# Side-chain replacements in a minibinder against a metallothiol transferase

The target was a metallothiol transferase from Alphaproteobacteria, or possibly one domain of it. The binding site spanned a helix face, neighbouring strands and a loop, with another helix end at its edge.

Target sequence: MAGMAVELVGIDHVAINVSDLQKSAAFYEHVFGFTILHTWTTTWMVGRGNVKLGLFYRPDAKSPPDLETVFVVKHVAFLVDGDKFAAAQDALRLSGIPFDGPEDTGIAYSVFFRDPDNIQIELTTYHAASAPS

Starting binder, 73 residues: DLEKMFLKARIRTYARVLEIEKETKEEYKKSGKNKKLKKKLANELKEQAKMYKEIRKNYKKALKELKKIEKKQ

Structure prediction before any mutation:
Amino acid sequence: MAGMAVELVGIDHVAINVSDLQKSAAFYEHVFGFTILHTWTTTWMVGRGNVKLGLFYRPDAKSPPDLETVFVVKHVAFLVDGDKFAAAQDALRLSGIPFDGPEDTGIAYSVFFRDPDNIQIELTTYHAASAPS
Amino acid sequence: DLEKMFLKARIRTYARVLEIEKETKEEYKKSGKNKKLKKKLANELKEQAKMYKEIRKNYKKALKELKKIEKKQ
């Protein structure tokens, strides 16, 4: 069983549909310091370090009416160092980005917010120093 | 100011796209006799030309809008 499985190194990127490449690239630049790594005609790769998103331009895409009743990717979760988790929340507040949490999920602490196309983003940390008071 | 912060992020994004265009043109000039690479780079510039034109327009507009906001402050 072991030698038969595909061996992975990690997640290279996540691809998301966006209604506006310029708006979304600016959002992720502002929130995460992502920069544009590569451009195609209707797709931009954005990222910082090993964290990358593919932004796919789909101006005619429709938001589903209720994500809990459709089979789609629920959210993208990014790992945040525990000693940076409070600062991450402060950055979202200063940017005027509403978020849910911090939440103790039983194994981690998380906050949740939305990108310009209502895609759910999670920031997760596993360090006890990040526990909500 | 939230409007100003996101406008600045857009300006940086536009500048980065135009930098990528410049880098691609420079790579084309440096590709010498490599016909496959030259054709690849020329096709990329052609396919993305409309996007670069729109980005130059939006960059100029965003810079103008930023000046307006800074005069009010």

All structures and effects described here were predicted, and no binding measurements were involved.

The binder initially met the target with two helices. Helix 1 ran from the target's S95 and G96, past H30, E29, A26 and Q22, to the strand residues I36 and W44. Helix 2 lay against the target's T39, W40, W44 and Q22. Each trial made one replacement in the best design so far, called the parent.

## Trial 1: Q48→M

Q48→M was worth a look, because it impaired predicted binding. In the parent, Q48 on binder helix 2 hydrogen-bonded to the backbone and side chain of target T39 and rested against T39 and W40. Methionine kept that packing and reached target T41, but the hydrogen bonds disappeared, and binder M51 lost contact with target W44. The extra packing apparently could not cover those losses, and Q48 stayed.

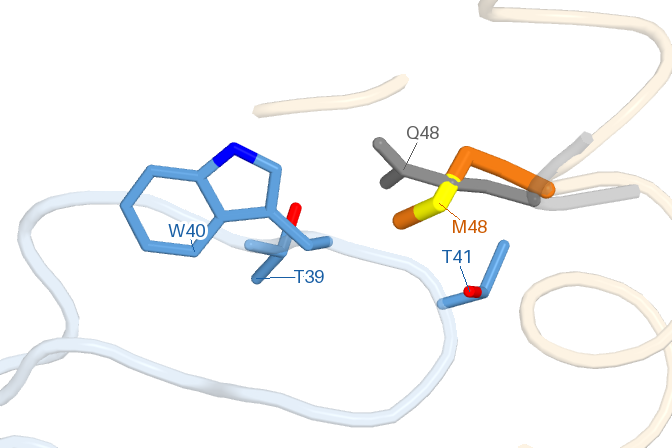
Q48→M beside target T39, W40 and T41, with the old side chain in gray, the new one in orange and target residues in blue. In every panel, a dashed line is a polar contact in that particular model; the description keeps to bonds found in a majority of the models.

## Trial 2: Q48→N

The computed verdict on Q48→N was greatly reduced binding. Asparagine has the same amide as glutamine on a side chain one carbon shorter. It hydrogen-bonded to the target backbone at T39 and T41, but gave up the bond to the T39 side chain and the packing against T39 and W40. An amide alone seemed insufficient without glutamine's reach, and the replacement was dropped.

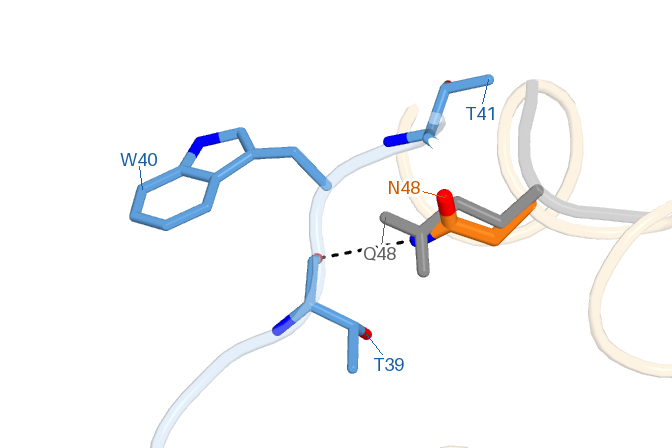
Q48→N with target T39, W40 and T41.

## Trial 3: Q48→L

After Q48→L, the predicted affinity for the target was lower. Leucine leaned on target W40 and T41, but its nonpolar side chain cannot form hydrogen bonds, and the contacts with T39 were gone. Together with the earlier variants, this suggested that glutamine suited the position by supplying hydrogen bonding and packing at once. The parent kept Q48.

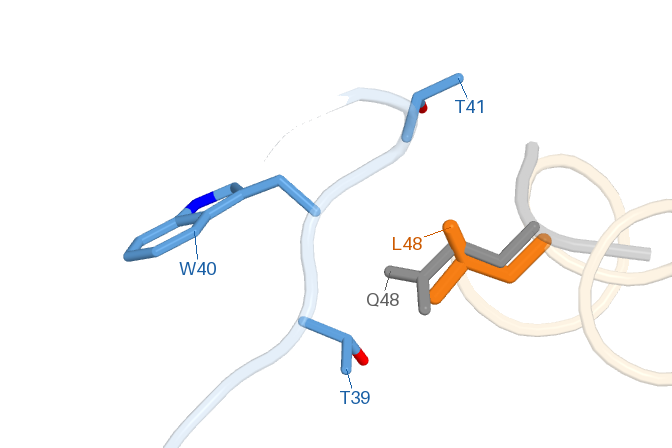
Q48→L with target T39, W40 and T41.

## Trial 4: E54→H

The E54→H mutant was expected to bind less avidly than the parent. At this helix 2 position, glutamate and histidine alike only grazed target Q22. Elsewhere, binder A9 lost its contact with target H30. The replacement also removed a negative charge from a lysine-rich helix, which might have mattered, but the local contacts offered no clear explanation. E54 was retained.

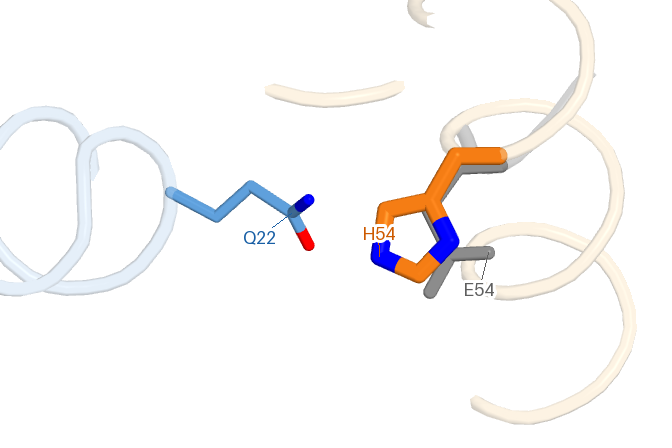
E54→H near target Q22.

## Trial 5: R12→L

R12→L deserved a look, because it weakened the modelled binding. R12, on binder helix 1, lay against target E29 and formed a salt bridge with it. Leucine still touched E29 but offered no positive charge to pair with the carboxylate. Losing that pairing was the likely cost, and arginine stayed.

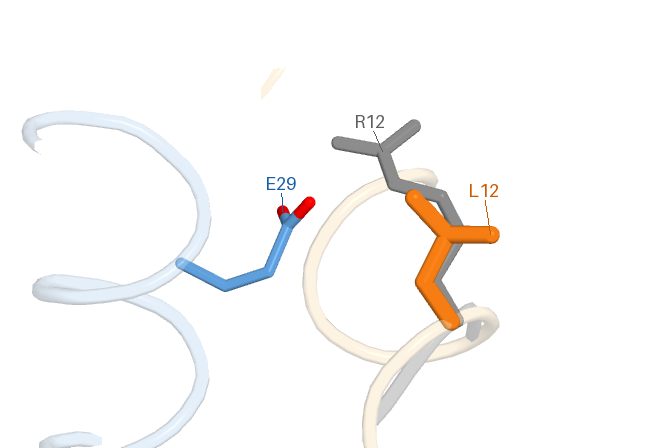
R12→L beside target E29.

## Trial 6: I55→P

The verdict on I55→P was a large drop in predicted binding. I55, on binder helix 2, had nestled against target Q22 and W44. With proline there, the binder could not be placed reliably on the target, so there were no new contacts to interpret. Proline lacks the backbone NH that a helix needs, and it probably distorted the helix as well as removing a hydrophobic contact. It was discarded.

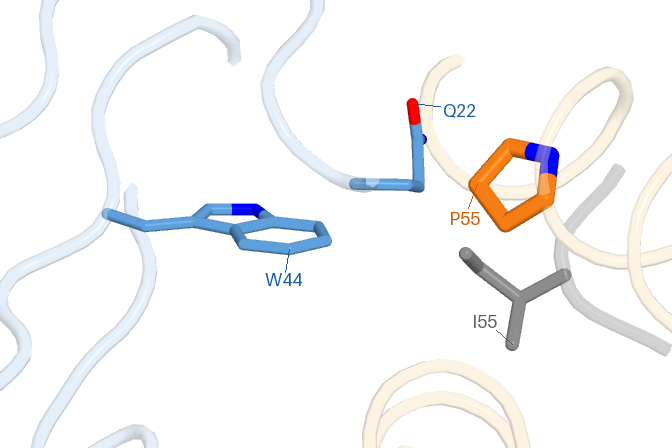
I55→P with target Q22 and W44.

## Trial 7: M51→R

After M51→R, the computed affinity was far lower. M51 sat one turn from I55 on binder helix 2, where it packed against target T39 and W44. The arginine variant yielded no trustworthy bound arrangement. A plausible reading was that a long, charged side chain fitted poorly where flexible, nonpolar methionine had covered a tryptophan, since shielding a charge from water is costly. M51 remained.

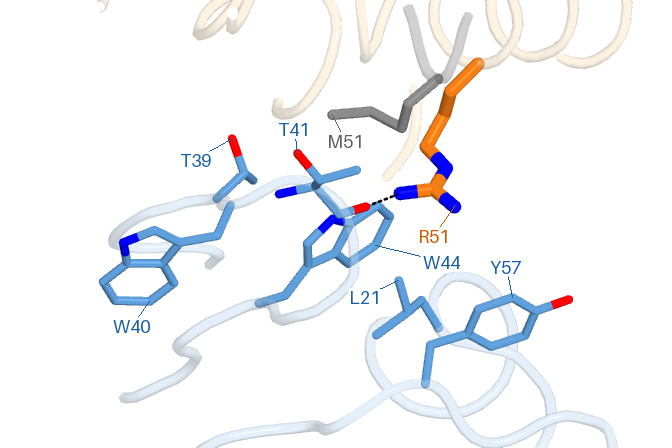
M51→R among target L21, T39, W40, T41, W44 and Y57.

## Trial 8: A9→S

The A9→S mutant was predicted to bind more avidly than the parent. A9, on binder helix 1, fitted against A26 and H30 on the target helix. Serine preserved that fit and added hydrogen bonds to target E29 and H30. It is only a hydroxyl larger than alanine, which probably let it engage these polar neighbours without pushing the helices apart. A9→S was carried forward in the new parent.

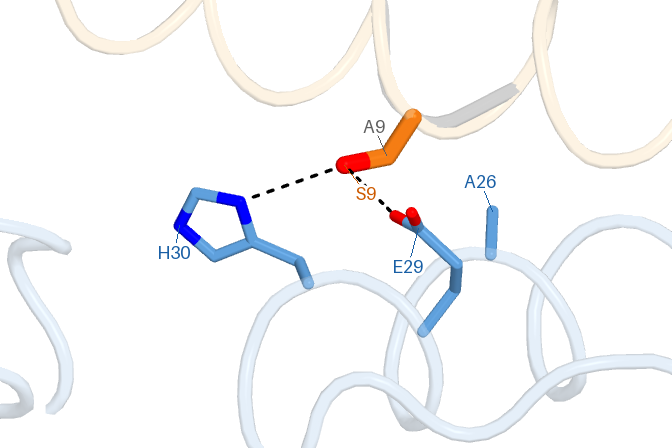
A9→S with target A26, E29 and H30.

## Trial 9: F6→Y

F6→Y was worth examining, because it left predicted binding about where it was. F6, on binder helix 1, rested against target H30. Tyrosine kept that ring contact and gained a hydrogen bond to the backbone of target S95. Such a bond may merely replace one with water, which could explain the lack of a clear benefit. The parent kept F6.

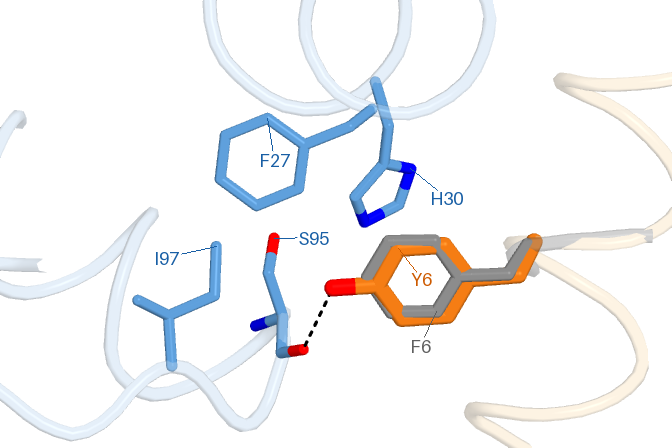
F6→Y with target F27, H30, S95 and I97.

## Trial 10: T13→V

The modelled verdict on T13→V was improved binding. T13, on binder helix 1, had packed only against target A25, whereas valine also met A26 and E29. The side chains have nearly the same shape, but valine carries a methyl in place of threonine's hydroxyl. That likely made a better match for the target's alanines and the nonpolar stem of E29. T13→V joined A9→S in the parent.

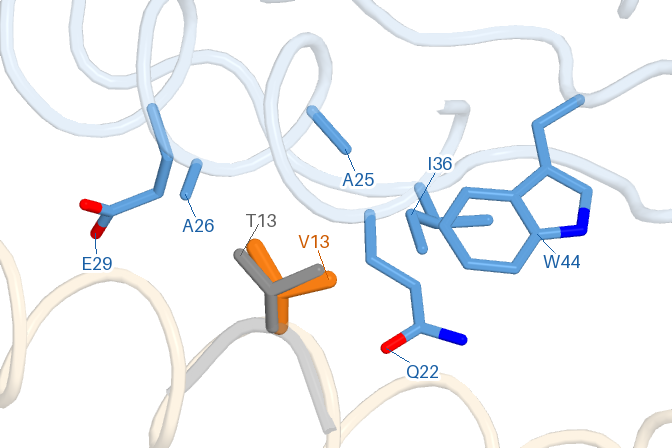
T13→V among target Q22, A25, A26, E29, I36 and W44.

## Trial 11: Q48→M

After Q48→M, now made alongside S9 and V13, the predicted affinity was much lower. Glutamine's hydrogen bonds to target T39 and its packing against T39 and W40 gave way to a glancing contact with T39. Binder M51 also lost its hold on T39. The gains on helix 1 evidently had not made this part of helix 2 dispensable, and Q48 stayed again.

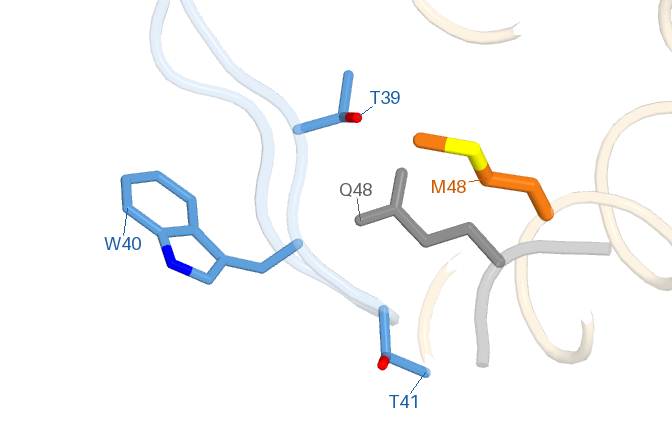
Q48→M with target T39, W40 and T41.

## Trial 12: F6→Y

The F6→Y mutant, this time with V13 present, was expected to bind about as well as the parent. Tyrosine lay against target H30 as phenylalanine had, but the hydrogen bond to S95 did not reappear, and binder V13 lost contact with target A26. In both backgrounds the hydroxyl seemed to add little to what the ring already provided. It was not adopted.

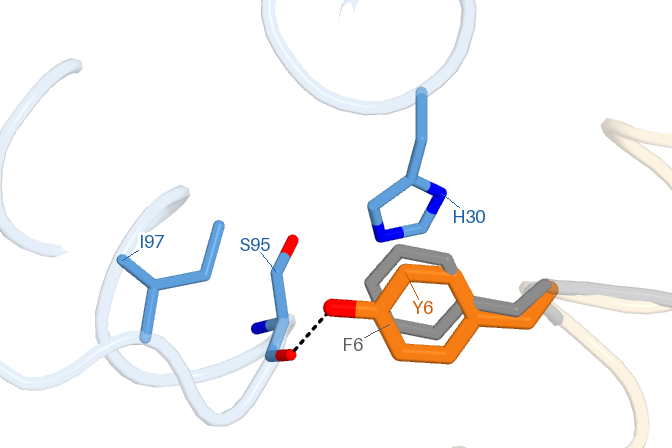
F6→Y with target H30, S95 and I97.

## Trial 13: K72→Q

K72→Q merited a look, because it removed a charge without appreciably moving computed binding. Position 72 lay at the far end of binder helix 2, where neither lysine nor glutamine made any lasting contact with the target. A neutral result was consistent with that location, and the parent kept K72.

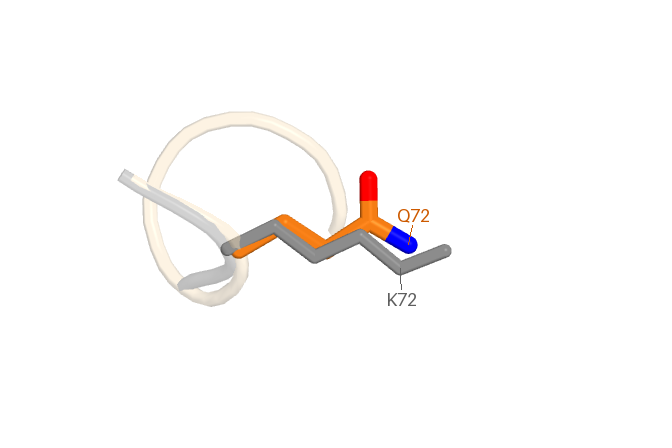
K72→Q, with no target residue near enough to be drawn.

## Trial 14: L2→A

The verdict on L2→A was essentially unchanged predicted binding. L2, at the start of binder helix 1, touched target S95 and G96, while the smaller alanine reached only S95. Meanwhile, binder F6 gained contact with target I97, and binder M51 lost contact with target T39. Either these shifts balanced out or the leucine contributed little at this edge of the site. L2 was left in place.

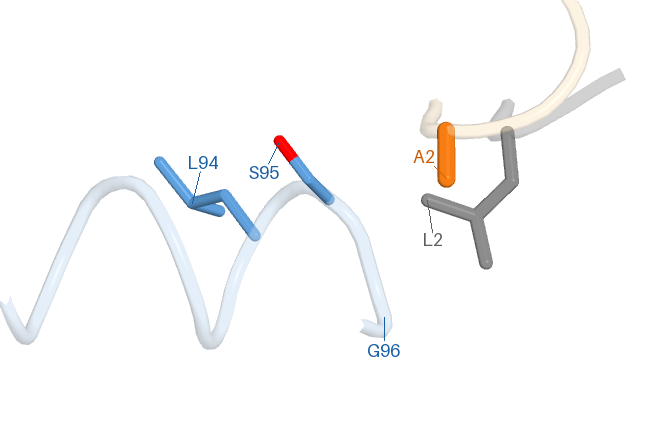
L2→A with target L94, S95 and G96.

## Trial 15: R12→K

After R12→K, the modelled affinity was about the same. Lysine preserved the packing and the salt bridge with target E29. Nearby, binder S9 picked up packing against E29 while V13 lost it. Set beside the poorer result for leucine, this suggested that position 12 depended on a positive charge more than on arginine's particular shape. The parent retained R12.

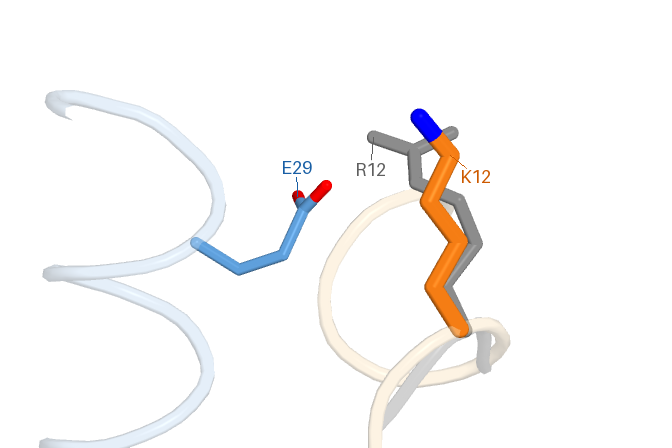
R12→K beside target E29.

## Trial 16: E47→S

The E47→S mutant was predicted to bind much as the parent did. E47, on binder helix 2, used its backbone to hydrogen-bond to target T41. Serine also hydrogen-bonded to T41, while binder V13 lost contact with target A26. Because the original bond came from the main chain, the glutamate side chain probably mattered little there. The replacement was not carried forward.

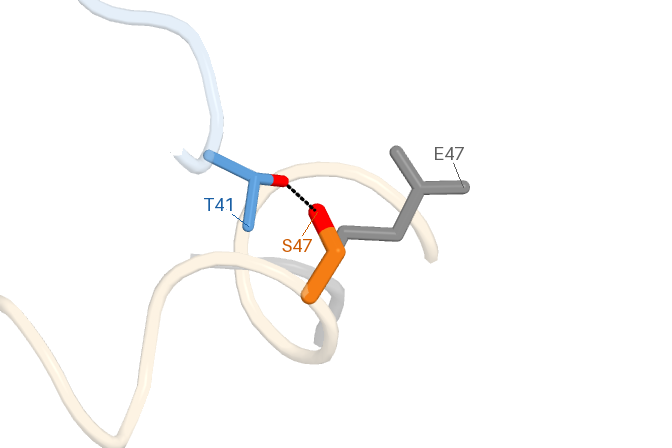
E47→S beside target T41.

## The final design: A9→S and T13→V

The best design carried A9→S and T13→V, one turn apart on helix 1. It was predicted to bind far better than the starting design, and its interface was modelled with confidence.

Final sequence: DLEKMFLKSRIRVYARVLEIEKETKEEYKKSGKNKKLKKKLANELKEQAKMYKEIRKNYKKALKELKKIEKKQ

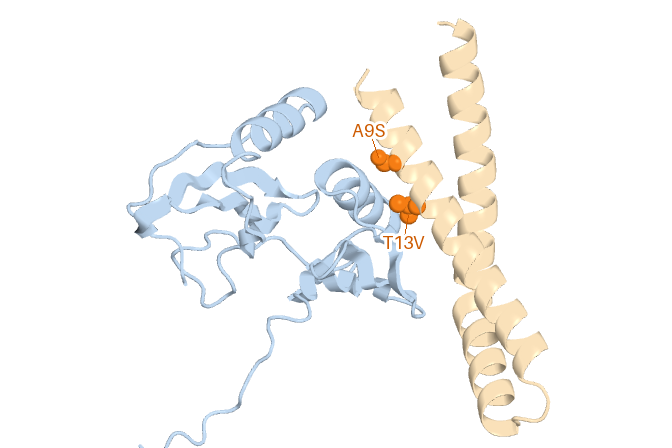
The whole final complex, with the target in pale blue, the binder in pale orange and the side chains from A9→S and T13→V as orange spheres.

## What this target wants from a binder

Against the target helix bearing A25, A26, E29 and H30, the predictions favored compact side chains matched to their neighbours: a small hydrogen-bonding serine at binder position 9 and a nonpolar valine at 13. They also favored a positive charge at 12, either arginine or lysine, to pair with target E29. Phenylalanine and tyrosine served about equally at binder position 6, against target H30.

On binder helix 2, the predictions favored glutamine at 48, which could hydrogen-bond to target T39 while packing against T39 and W40. The hydrophobic M51 and I55 were preferred against target W44, although each was compared with only one drastic alternative. Other contacts, including the hydrogen bonds from binder Y14 and N58 to target Q22 and from binder R16 to the backbone of target I36, were never probed.

The replacements to avoid, by these predictions, were methionine, leucine or asparagine at binder position 48, arginine at 51, proline at 55, leucine at 12 and, for unclear reasons, histidine at 54. Those tried at 2, 47 and 72 made little difference. The predicted gains came from small changes that kept a residue's existing contacts and added well-matched ones beside them.